Mutations in a helical minibinder against a cyanobacterial FAD-dependent oxidoreductase

The binder covers a long strip of a mostly helical target, running from a hydrophobic patch near the N-terminus into a stretch where leucines lie among polar and charged side chains. The target is an FAD-dependent oxidoreductase from Cyanophyceae, and the sequence shown may be only one domain of it. The binder has 94 residues, forming two helices joined by a loop. All complexes described here are models, and every binding outcome is a prediction drawn from them rather than a measurement.

Target sequence: MTYTPDDVWRLLGELIVAQKETERRFQETERLLKEQSQETERLLKERSQATDKQIKQVSQQLGKLGNRLGEFVEWQVRPAAVRLFRERGIDVHE

Starting binder: NIIKKLKKILKKIMEILESEIRTLLKEMKKKIQKIKKIVIASGGKPFTKAQNKAIKKQAREVKKLDAIANAKIDILNALIKIGKILNEIEKAED

In silico complex, binder last:
């Protein structure tokens, strides 16, 4: 394929927009990563202040977190794995 | 504690991904500048066969780097979610 100058200016615009959008996505991810680090520090403070009364409540929340992890695998990971296998002609259920 | 070990490993993987994404974005900018320099050097004239080949190569590389960067961002975002789940599990244990 042979590019004209107009084709390349259009191509440059597309590449610049793509790079800037990817950079924007990365900056948002960096923000989320910093929030996770701050949450970890807050949890360390809360652990030092935990009482015996709160241990029972925390045990009940453990069941909820197990369900959330299972939902994450089912809704976030499994579809990507199924799509990848179907691209290779492998029929996958669940 | 196995959850603390998992969090340490996760943190290292996320740091590596963050650094790799940053490098990929920097490389994309450099390759876009190379295309820009070829356009300036042509002075509005049709590109030579060598210039056309160089533009095709650089554009293909930018698109490849962008795809890799976006995939790594997707993985990093998923790891951030896993880190949040691990924090909630550790909170429930306390």
């Amino acid at each position: 394929m042979t590019y004209t100058p107009d084709d390349v200016w259009r191509l440059l615009g597309e590449l610049i927009v793509a790079q800037k959008e990817t950079e924007r996505r990365f900056q948002e991810t960096e923000r989320l990563l910093k929030e996770q680090s701050q949450e970890t520090e807050r949890l360390l403070k809360e652990r030092s202040q935990a009482t015996d009364k709160q241990i029972k409540q925390v045990s009940q929340q453990l069941g909820k977190l197990g369900n959330r992890l299972g939902e994450f695998v089912e809704w976030q990971v499994r579809p990507a794995a199924v799509r990848l296998f179907r691209e290779r002609g492998i029929d996958v259920h669940e | 504690n196995i959850i603390k070990k998992l969090k340490k490993i996760l943190k290292k993987i996320m740091e590596i991904l963050e650094s790799e994404i940053r490098t990929l974005l920097k490389e994309m900018k450099k390759k876009i500048q190379k295309i820009k320099k070829i356009v300036i050097a042509s002075g509005g004239k049709p590109f030579t066969k060598a210039q056309n080949k160089a533009i095709k190569k650089q554009a293909r590389e930018v698109k490849k780097l962008d795809a890799i960067a976006n995939a790594k961002i997707d993985i990093l975002n998923a790891l951030i979610k896993i880190g949040k789940i691990l924090n909630e599990i550790e909170k429930a244990e306390d």

Each round mutates the template, meaning the best design so far, and is compared with it.

Round 1 makes R22→M in the binder's first helix, and predicted affinity is essentially unchanged. The arginine lies against target F26 and forms a salt bridge with target E30. Methionine keeps only the contact with the ring, suggesting that the charge pair adds little. The template keeps R22.

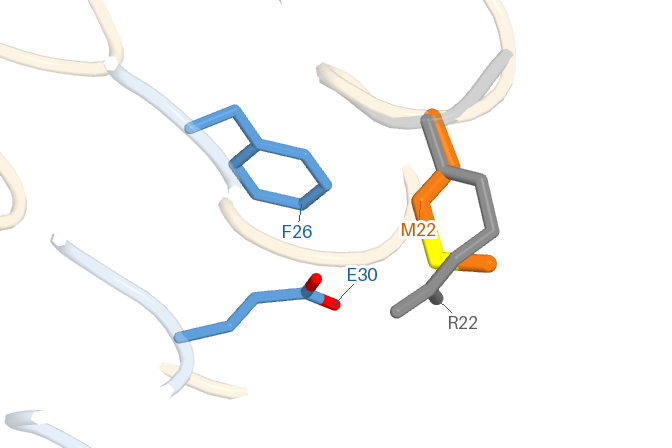
R22→M beside target F26 and E30, with the old binder overlaid on the new pose; in close-ups the old side chain is gray, the new one orange and the target's residues blue. The close-ups each come from a single predicted structure, whose polar contacts are dashed; the description keeps to bonds found in a majority of the models.

Round 2 tries L25→K, which underperforms in silico. Leucine in the first helix rests on target T22, E23 and F26. Lysine forms a salt bridge with E23 but leaves T22, the pose shifts, and binder K29 loses its own bridge to E23. A charged group probably suits this site less well than a compact hydrophobic one. L25 stays.

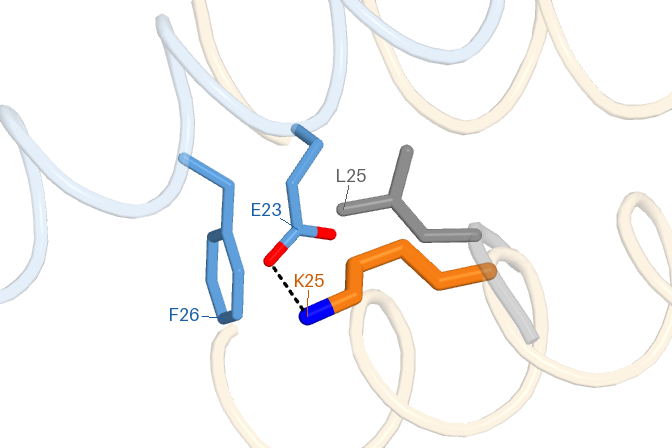
L25→K with target E23 and F26, the old binder superimposed on the new pose.

With A92→N in round 3, predicted affinity holds level. Neither side chain, near the end of the second helix, makes a lasting contact with the target. Although the pose shifts, the mutation brings no advantage and is set aside.

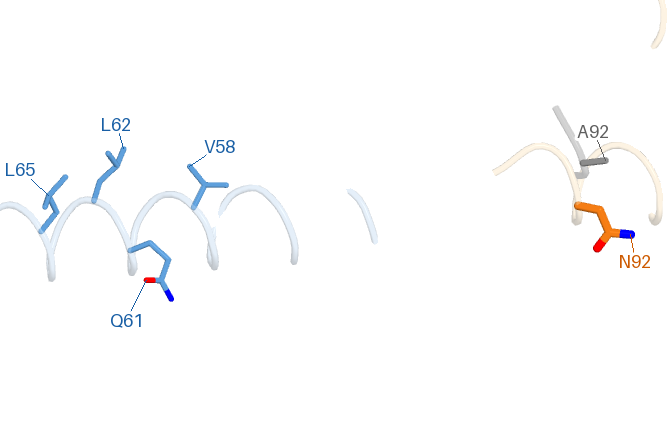
A92→N, shown with target V58, Q61, L62 and L65.

Round 4 introduces E90→L, and predicted affinity rises. The glutamate, late in the second helix, pairs with target R47, whereas leucine nestles against target L43, L44 and R47. The pose shifts: binder D94 loses its salt bridge to R47, and binder K7 gains hydrogen bonds to target Q36 and T40. Covering the leucines, together with this repositioning, appears to be worth more than the lost charge pairs. L90 enters the template.

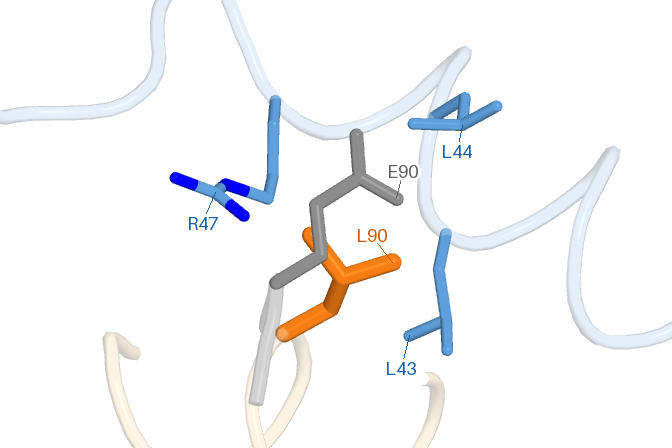
E90→L against target L43, L44 and R47, with the old binder overlaid on the new pose.

In round 5, I2→L makes no appreciable difference in silico. Isoleucine at the start of the binder touches target I55, and leucine finds no consistent partner. That peripheral contact seems dispensable, and the template is unaltered.

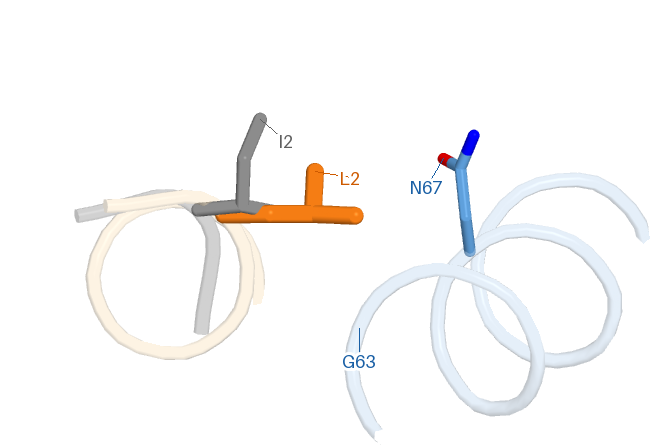
I2→L near target G63 and N67, the old binder superimposed on the new pose.

Round 6 tests K4→E, which outperforms the template in silico. Both side chains reach from the first helix to target L44, but glutamate also forms a salt bridge with target R47. In the starting design, the lysine sits close to that arginine, positive charge beside positive charge. Matching the local charge is the likely benefit, and it comes despite a few lost contacts elsewhere. E4 is carried forward.

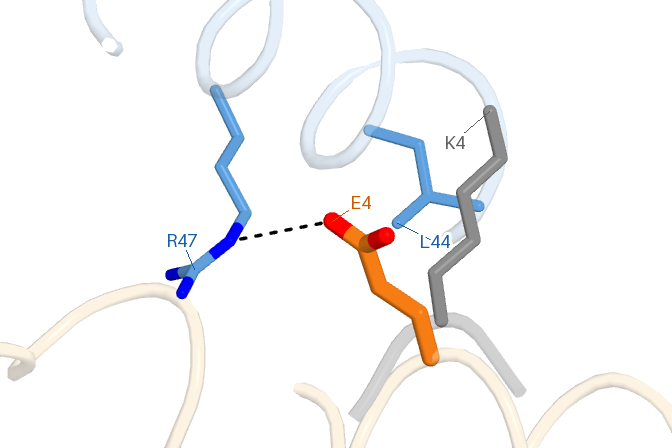
K4→E with target L44 and R47, the old binder overlaid on the new pose.

Predicted affinity stays flat with E18→D in round 7. Both acids lie against target F26 and E30 from the first helix. Shortening the side chain leaves its negative charge near E30, so any repulsion presumably persists. The template keeps E18.

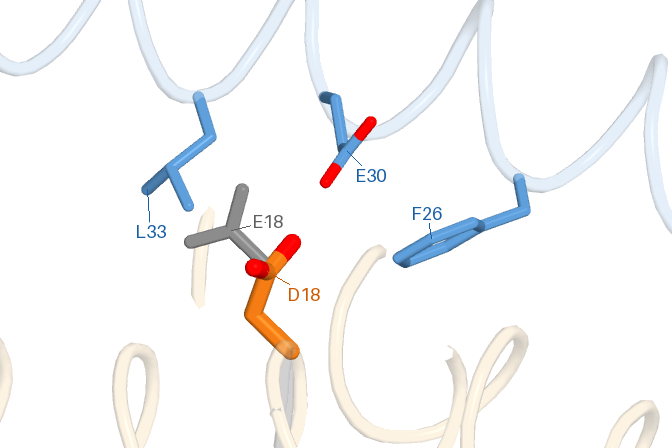
E18→D beside target F26, E30 and L33.

Round 8 combines E15→R, V39→Y and D94→Q, and predicted affinity rises. Binder position 15 has no stable target contact before or after. Late in the first helix, valine touches only target W9, while the larger tyrosine spreads across target P5, V8, W9 and L12. At the binder's C-terminus, glutamine adds a hydrogen bond to the backbone of target L43, where aspartate had no regular partner. Fuller coverage of the hydrophobic patch is a plausible contributor, but no mutation is tested alone, so the gain belongs to the set. All three join the template.

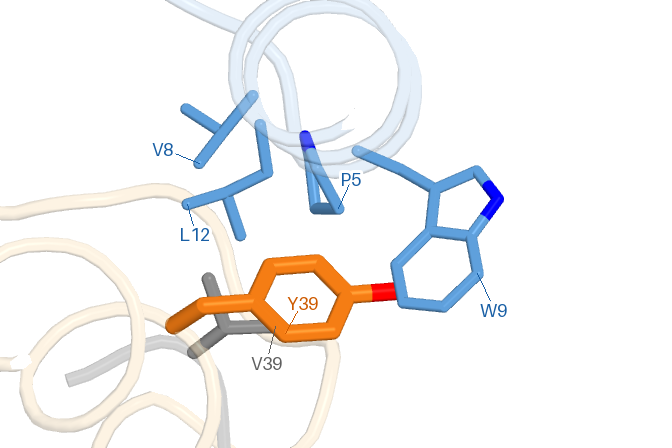
V39→Y with target P5, V8, W9 and L12.

Round 9 brings M14→Q, K45→R and K63→R, with no clear change in predicted affinity. Glutamine preserves methionine's contact with target L33 and hydrogen bonds to target Q36, while binder K7 loses its bond to that residue. Loop position 45 only grazes target P5 in either form. In the second helix, R63 stays on target L15 and adds a salt bridge to target E14. The new polar contacts yield no net benefit, and the set is dropped.

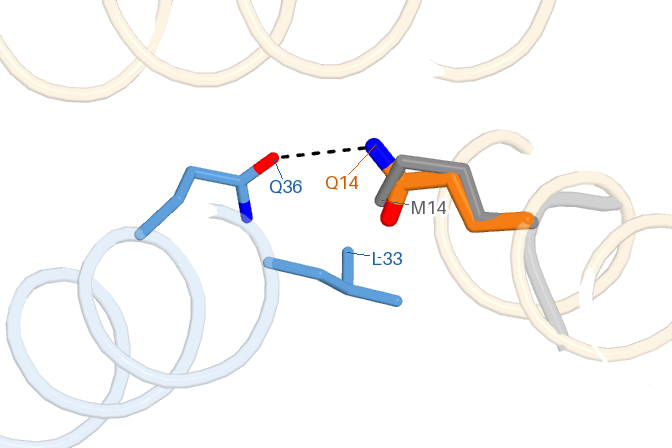
M14→Q beside target L33 and Q36.

In round 10, N87→K makes predicted affinity fall sharply. From the second helix, asparagine hydrogen bonds to target T40 and the backbone of target Q36 while fitting against target E39, T40 and L43. Lysine gains a salt bridge to E39 but gives up those hydrogen bonds, and binder K7 also loses its bonds to Q36 and T40. The long, charged side chain apparently disrupts a closely fitted polar network. N87 is retained.

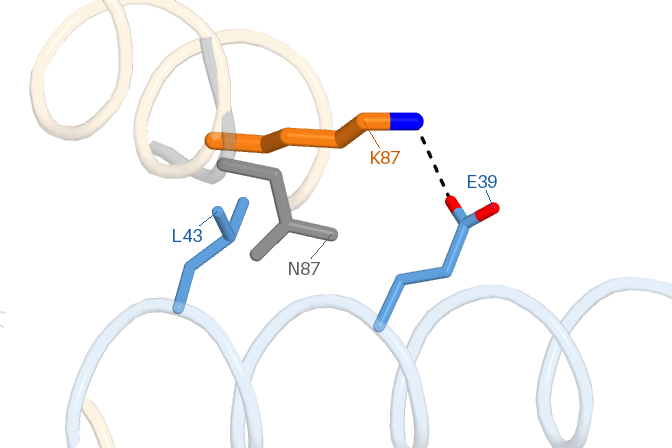
N87→K with target E39 and L43, the old binder superimposed on the new pose.

Round 11 groups E18→N, I21→L and I55→Y, and the design underperforms in silico. Asparagine removes the negative charge near target E30 and touches target F26 and L33, while position 21 remains on F26. In the second helix, tyrosine adds target L11 to isoleucine's contacts with target Y3 and V8. Nearby, however, binder I32, Y39 and F47 lose contact with target L15, L12 and Y3, respectively. The bulky ring may crowd its neighbors, though the three effects cannot be separated. None is adopted.

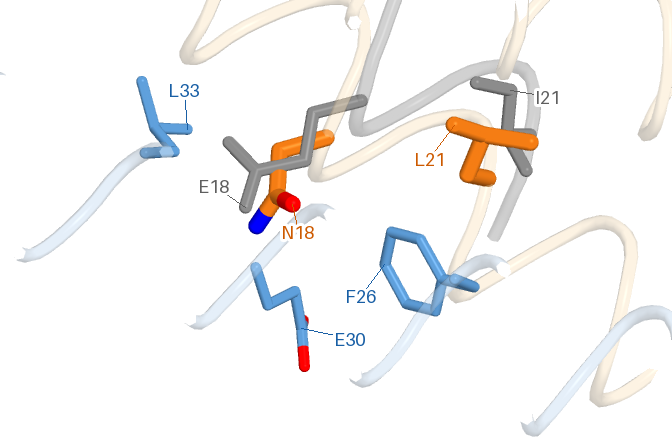
E18→N and I21→L with target F26, E30 and L33.

With I35→F, N70→E and N87→Q in round 12, predicted affinity falls steeply. Phenylalanine in the first helix extends beyond isoleucine's partner, target L12, to target V8, L11 and L15, while binder Y39 loses L12. Glutamate in the second helix touches target T22 but lacks asparagine's hydrogen bonds to T22 and target R25. Q87 keeps the bonds to target Q36 and T40, yet no longer fits closely against T40. Crowding, lost hydrogen bonds and a longer side chain at 87 could each contribute. The template stands.

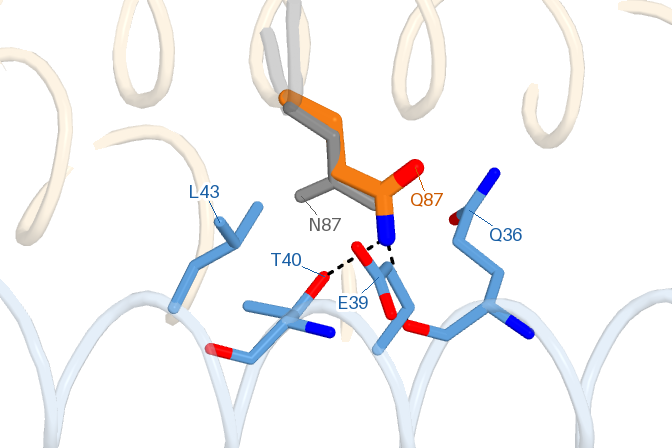
N87→Q with target Q36, E39, T40 and L43, the old binder overlaid on the new pose.

Round 13 applies K11→M, K56→V and D66→L, and the design performs on a par with the template in silico. Methionine gives the first helix a new contact with target S37. In the second helix, valine stays on target Y3 but loses lysine's contact and backbone hydrogen bond with target M1. Leucine trades aspartate's hydrogen bond to target T22 for contact with target A18. These exchanges may be minor or may offset each other, and they are not kept.

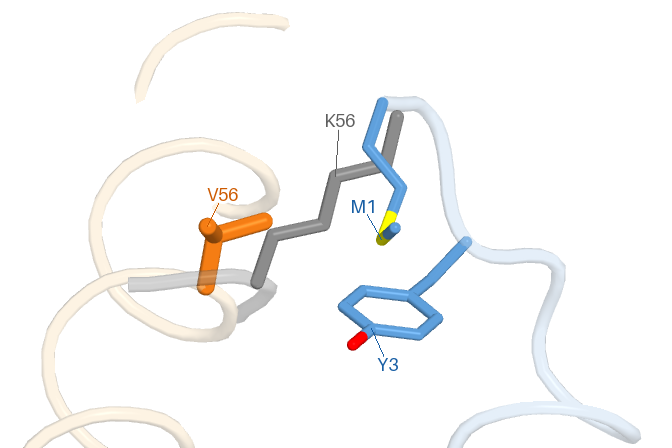
K56→V beside target M1 and Y3.

Round 14 tests M14→Q alone, and predicted affinity is again about the same. The binder remains in contact with target L33, and glutamine bonds to target Q36 as binder K7 lets go of it. Replacing one hydrogen-bond partner with another plausibly explains the even result. M14 remains.

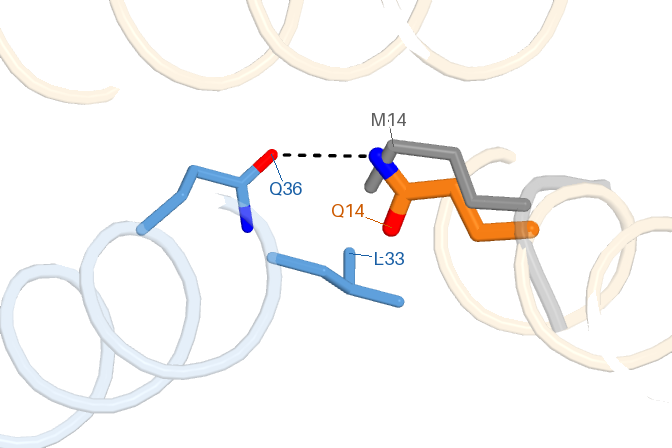
M14→Q with target L33 and Q36.

F47→Y, in round 15, neither raises nor lowers predicted affinity appreciably. Either ring reaches from the binder's loop to cover target Y3, T4, P5 and V8, and the added hydroxyl makes no new hydrogen bond to the target. The template keeps phenylalanine.

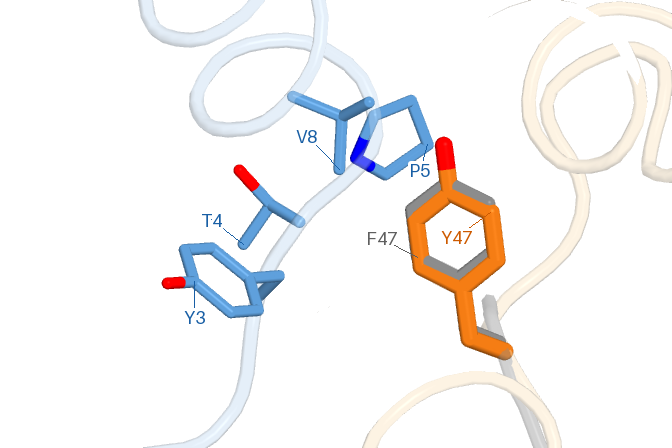
F47→Y against target Y3, T4, P5 and V8, the old binder superimposed on the new pose.

Round 16 makes K84→R, which matches the template in silico. Lysine in the second helix only brushes target Q36. Arginine lies against it more fully but forms no hydrogen bond or salt bridge there, and it is not adopted.

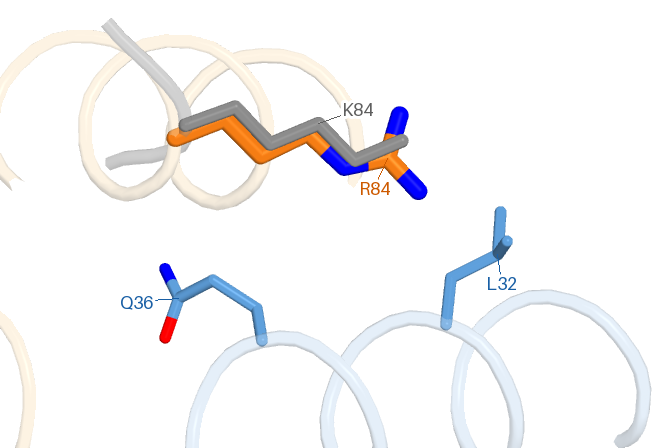
K84→R near target L32 and Q36.

In round 17, K45→Q, K56→E and A59→L leave predicted affinity little changed. Binder position 45 still only skims target P5, and E56 keeps target Y3 while releasing target M1. Leucine in the second helix expands alanine's contact with target L11 to include target Y3 and L15, but binder K63 loses L15. The extra bulk may redistribute packing more than improve it. The template carries on without these mutations.

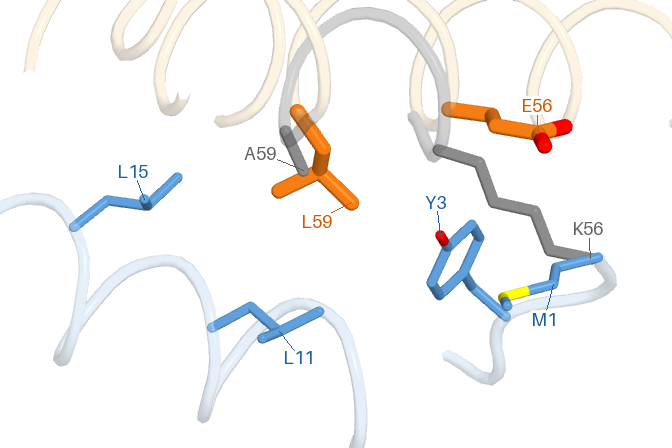
A59→L and K56→E with target M1, Y3, L11 and L15.

Round 18 joins K11→M, I40→L and D66→L, and predicted affinity shows no real movement. As before, M11 reaches target S37, and L66 touches target A18 in place of the hydrogen bond to target T22. Binder position 40 makes no persistent contact in either form. Binder N87 also loses its bond to the backbone of target Q36, so that bond alone seems unlikely to explain round 10. The set is left out.

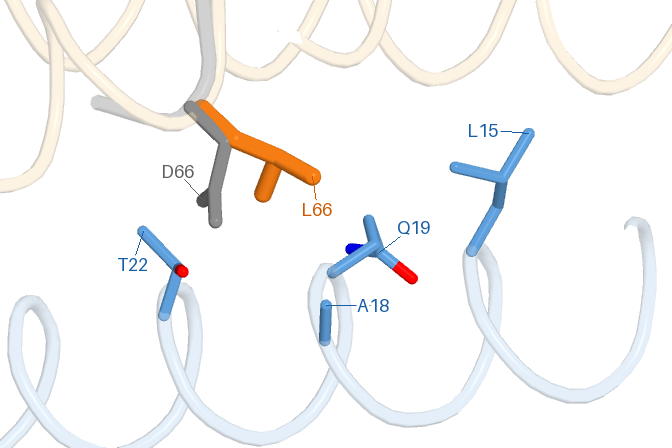
D66→L with target L15, A18, Q19 and T22.

Round 19 tries M28→G, and the design is comparable to the template in silico. Methionine in the first helix leans on target Q19, which glycine scarcely reaches, while the backbone of binder L25 gains a hydrogen bond to Q19. That bond may compensate, although glycine generally destabilizes helices. M28 is kept.

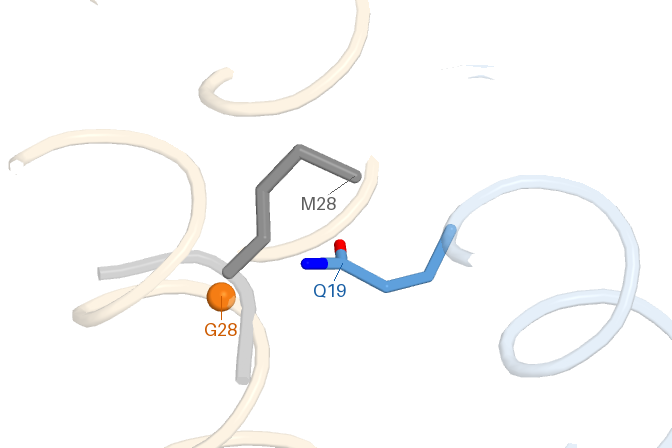
M28→G beside target Q19.

The best design overall is the template from round 8, carrying K4→E, E15→R, V39→Y, E90→L and D94→Q. It far outperforms the starting binder in silico, and its interface is modeled with confidence.

Final binder: NIIEKLKKILKKIMRILESEIRTLLKEMKKKIQKIKKIYIASGGKPFTKAQNKAIKKQAREVKKLDAIANAKIDILNALIKIGKILNEILKAEQ

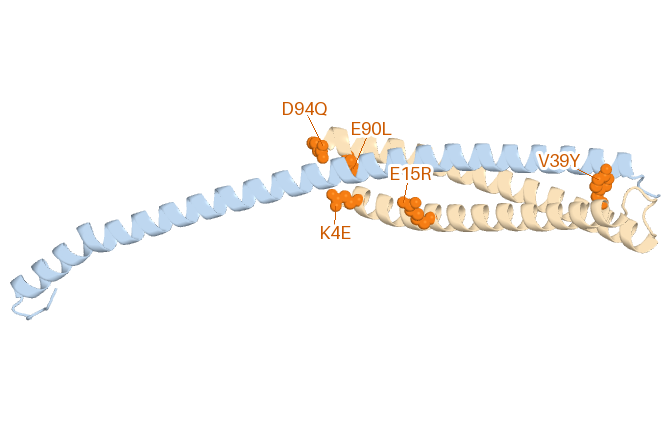
The whole final complex, with the target in pale blue, the binder in pale orange and the side chains that differ from the start as orange spheres.

The predictions favor a binder that covers both ends of the strip with hydrophobic side chains and keeps a fitted polar network between them. At the target's N-terminal patch, they favor phenylalanine or tyrosine at binder position 47 and, as part of a combined gain, tyrosine at 39, with aliphatic I32, I35 and I55 alongside. In the middle, they prefer leucine to lysine at binder position 25, against target F26, and the best design retains binder N70, D74 and N77 for polar contacts with target T22, R25 and T29. Farther along, they favor asparagine at binder position 87 and K7 near target Q36 and T40, leucine at 90 on target L43, and glutamate at 4 opposite target R47.

The models argue against trading a close fit for a salt bridge, as lysine does at binder positions 25 and 87. With less certainty, because these mutations come only in groups, they also discourage aromatic rings at 35 and 55, glutamate at 70 and glutamine at 87. Additional contacts at binder positions 11, 14, 59, 63 and 84 bring no predicted gain in the designs tried.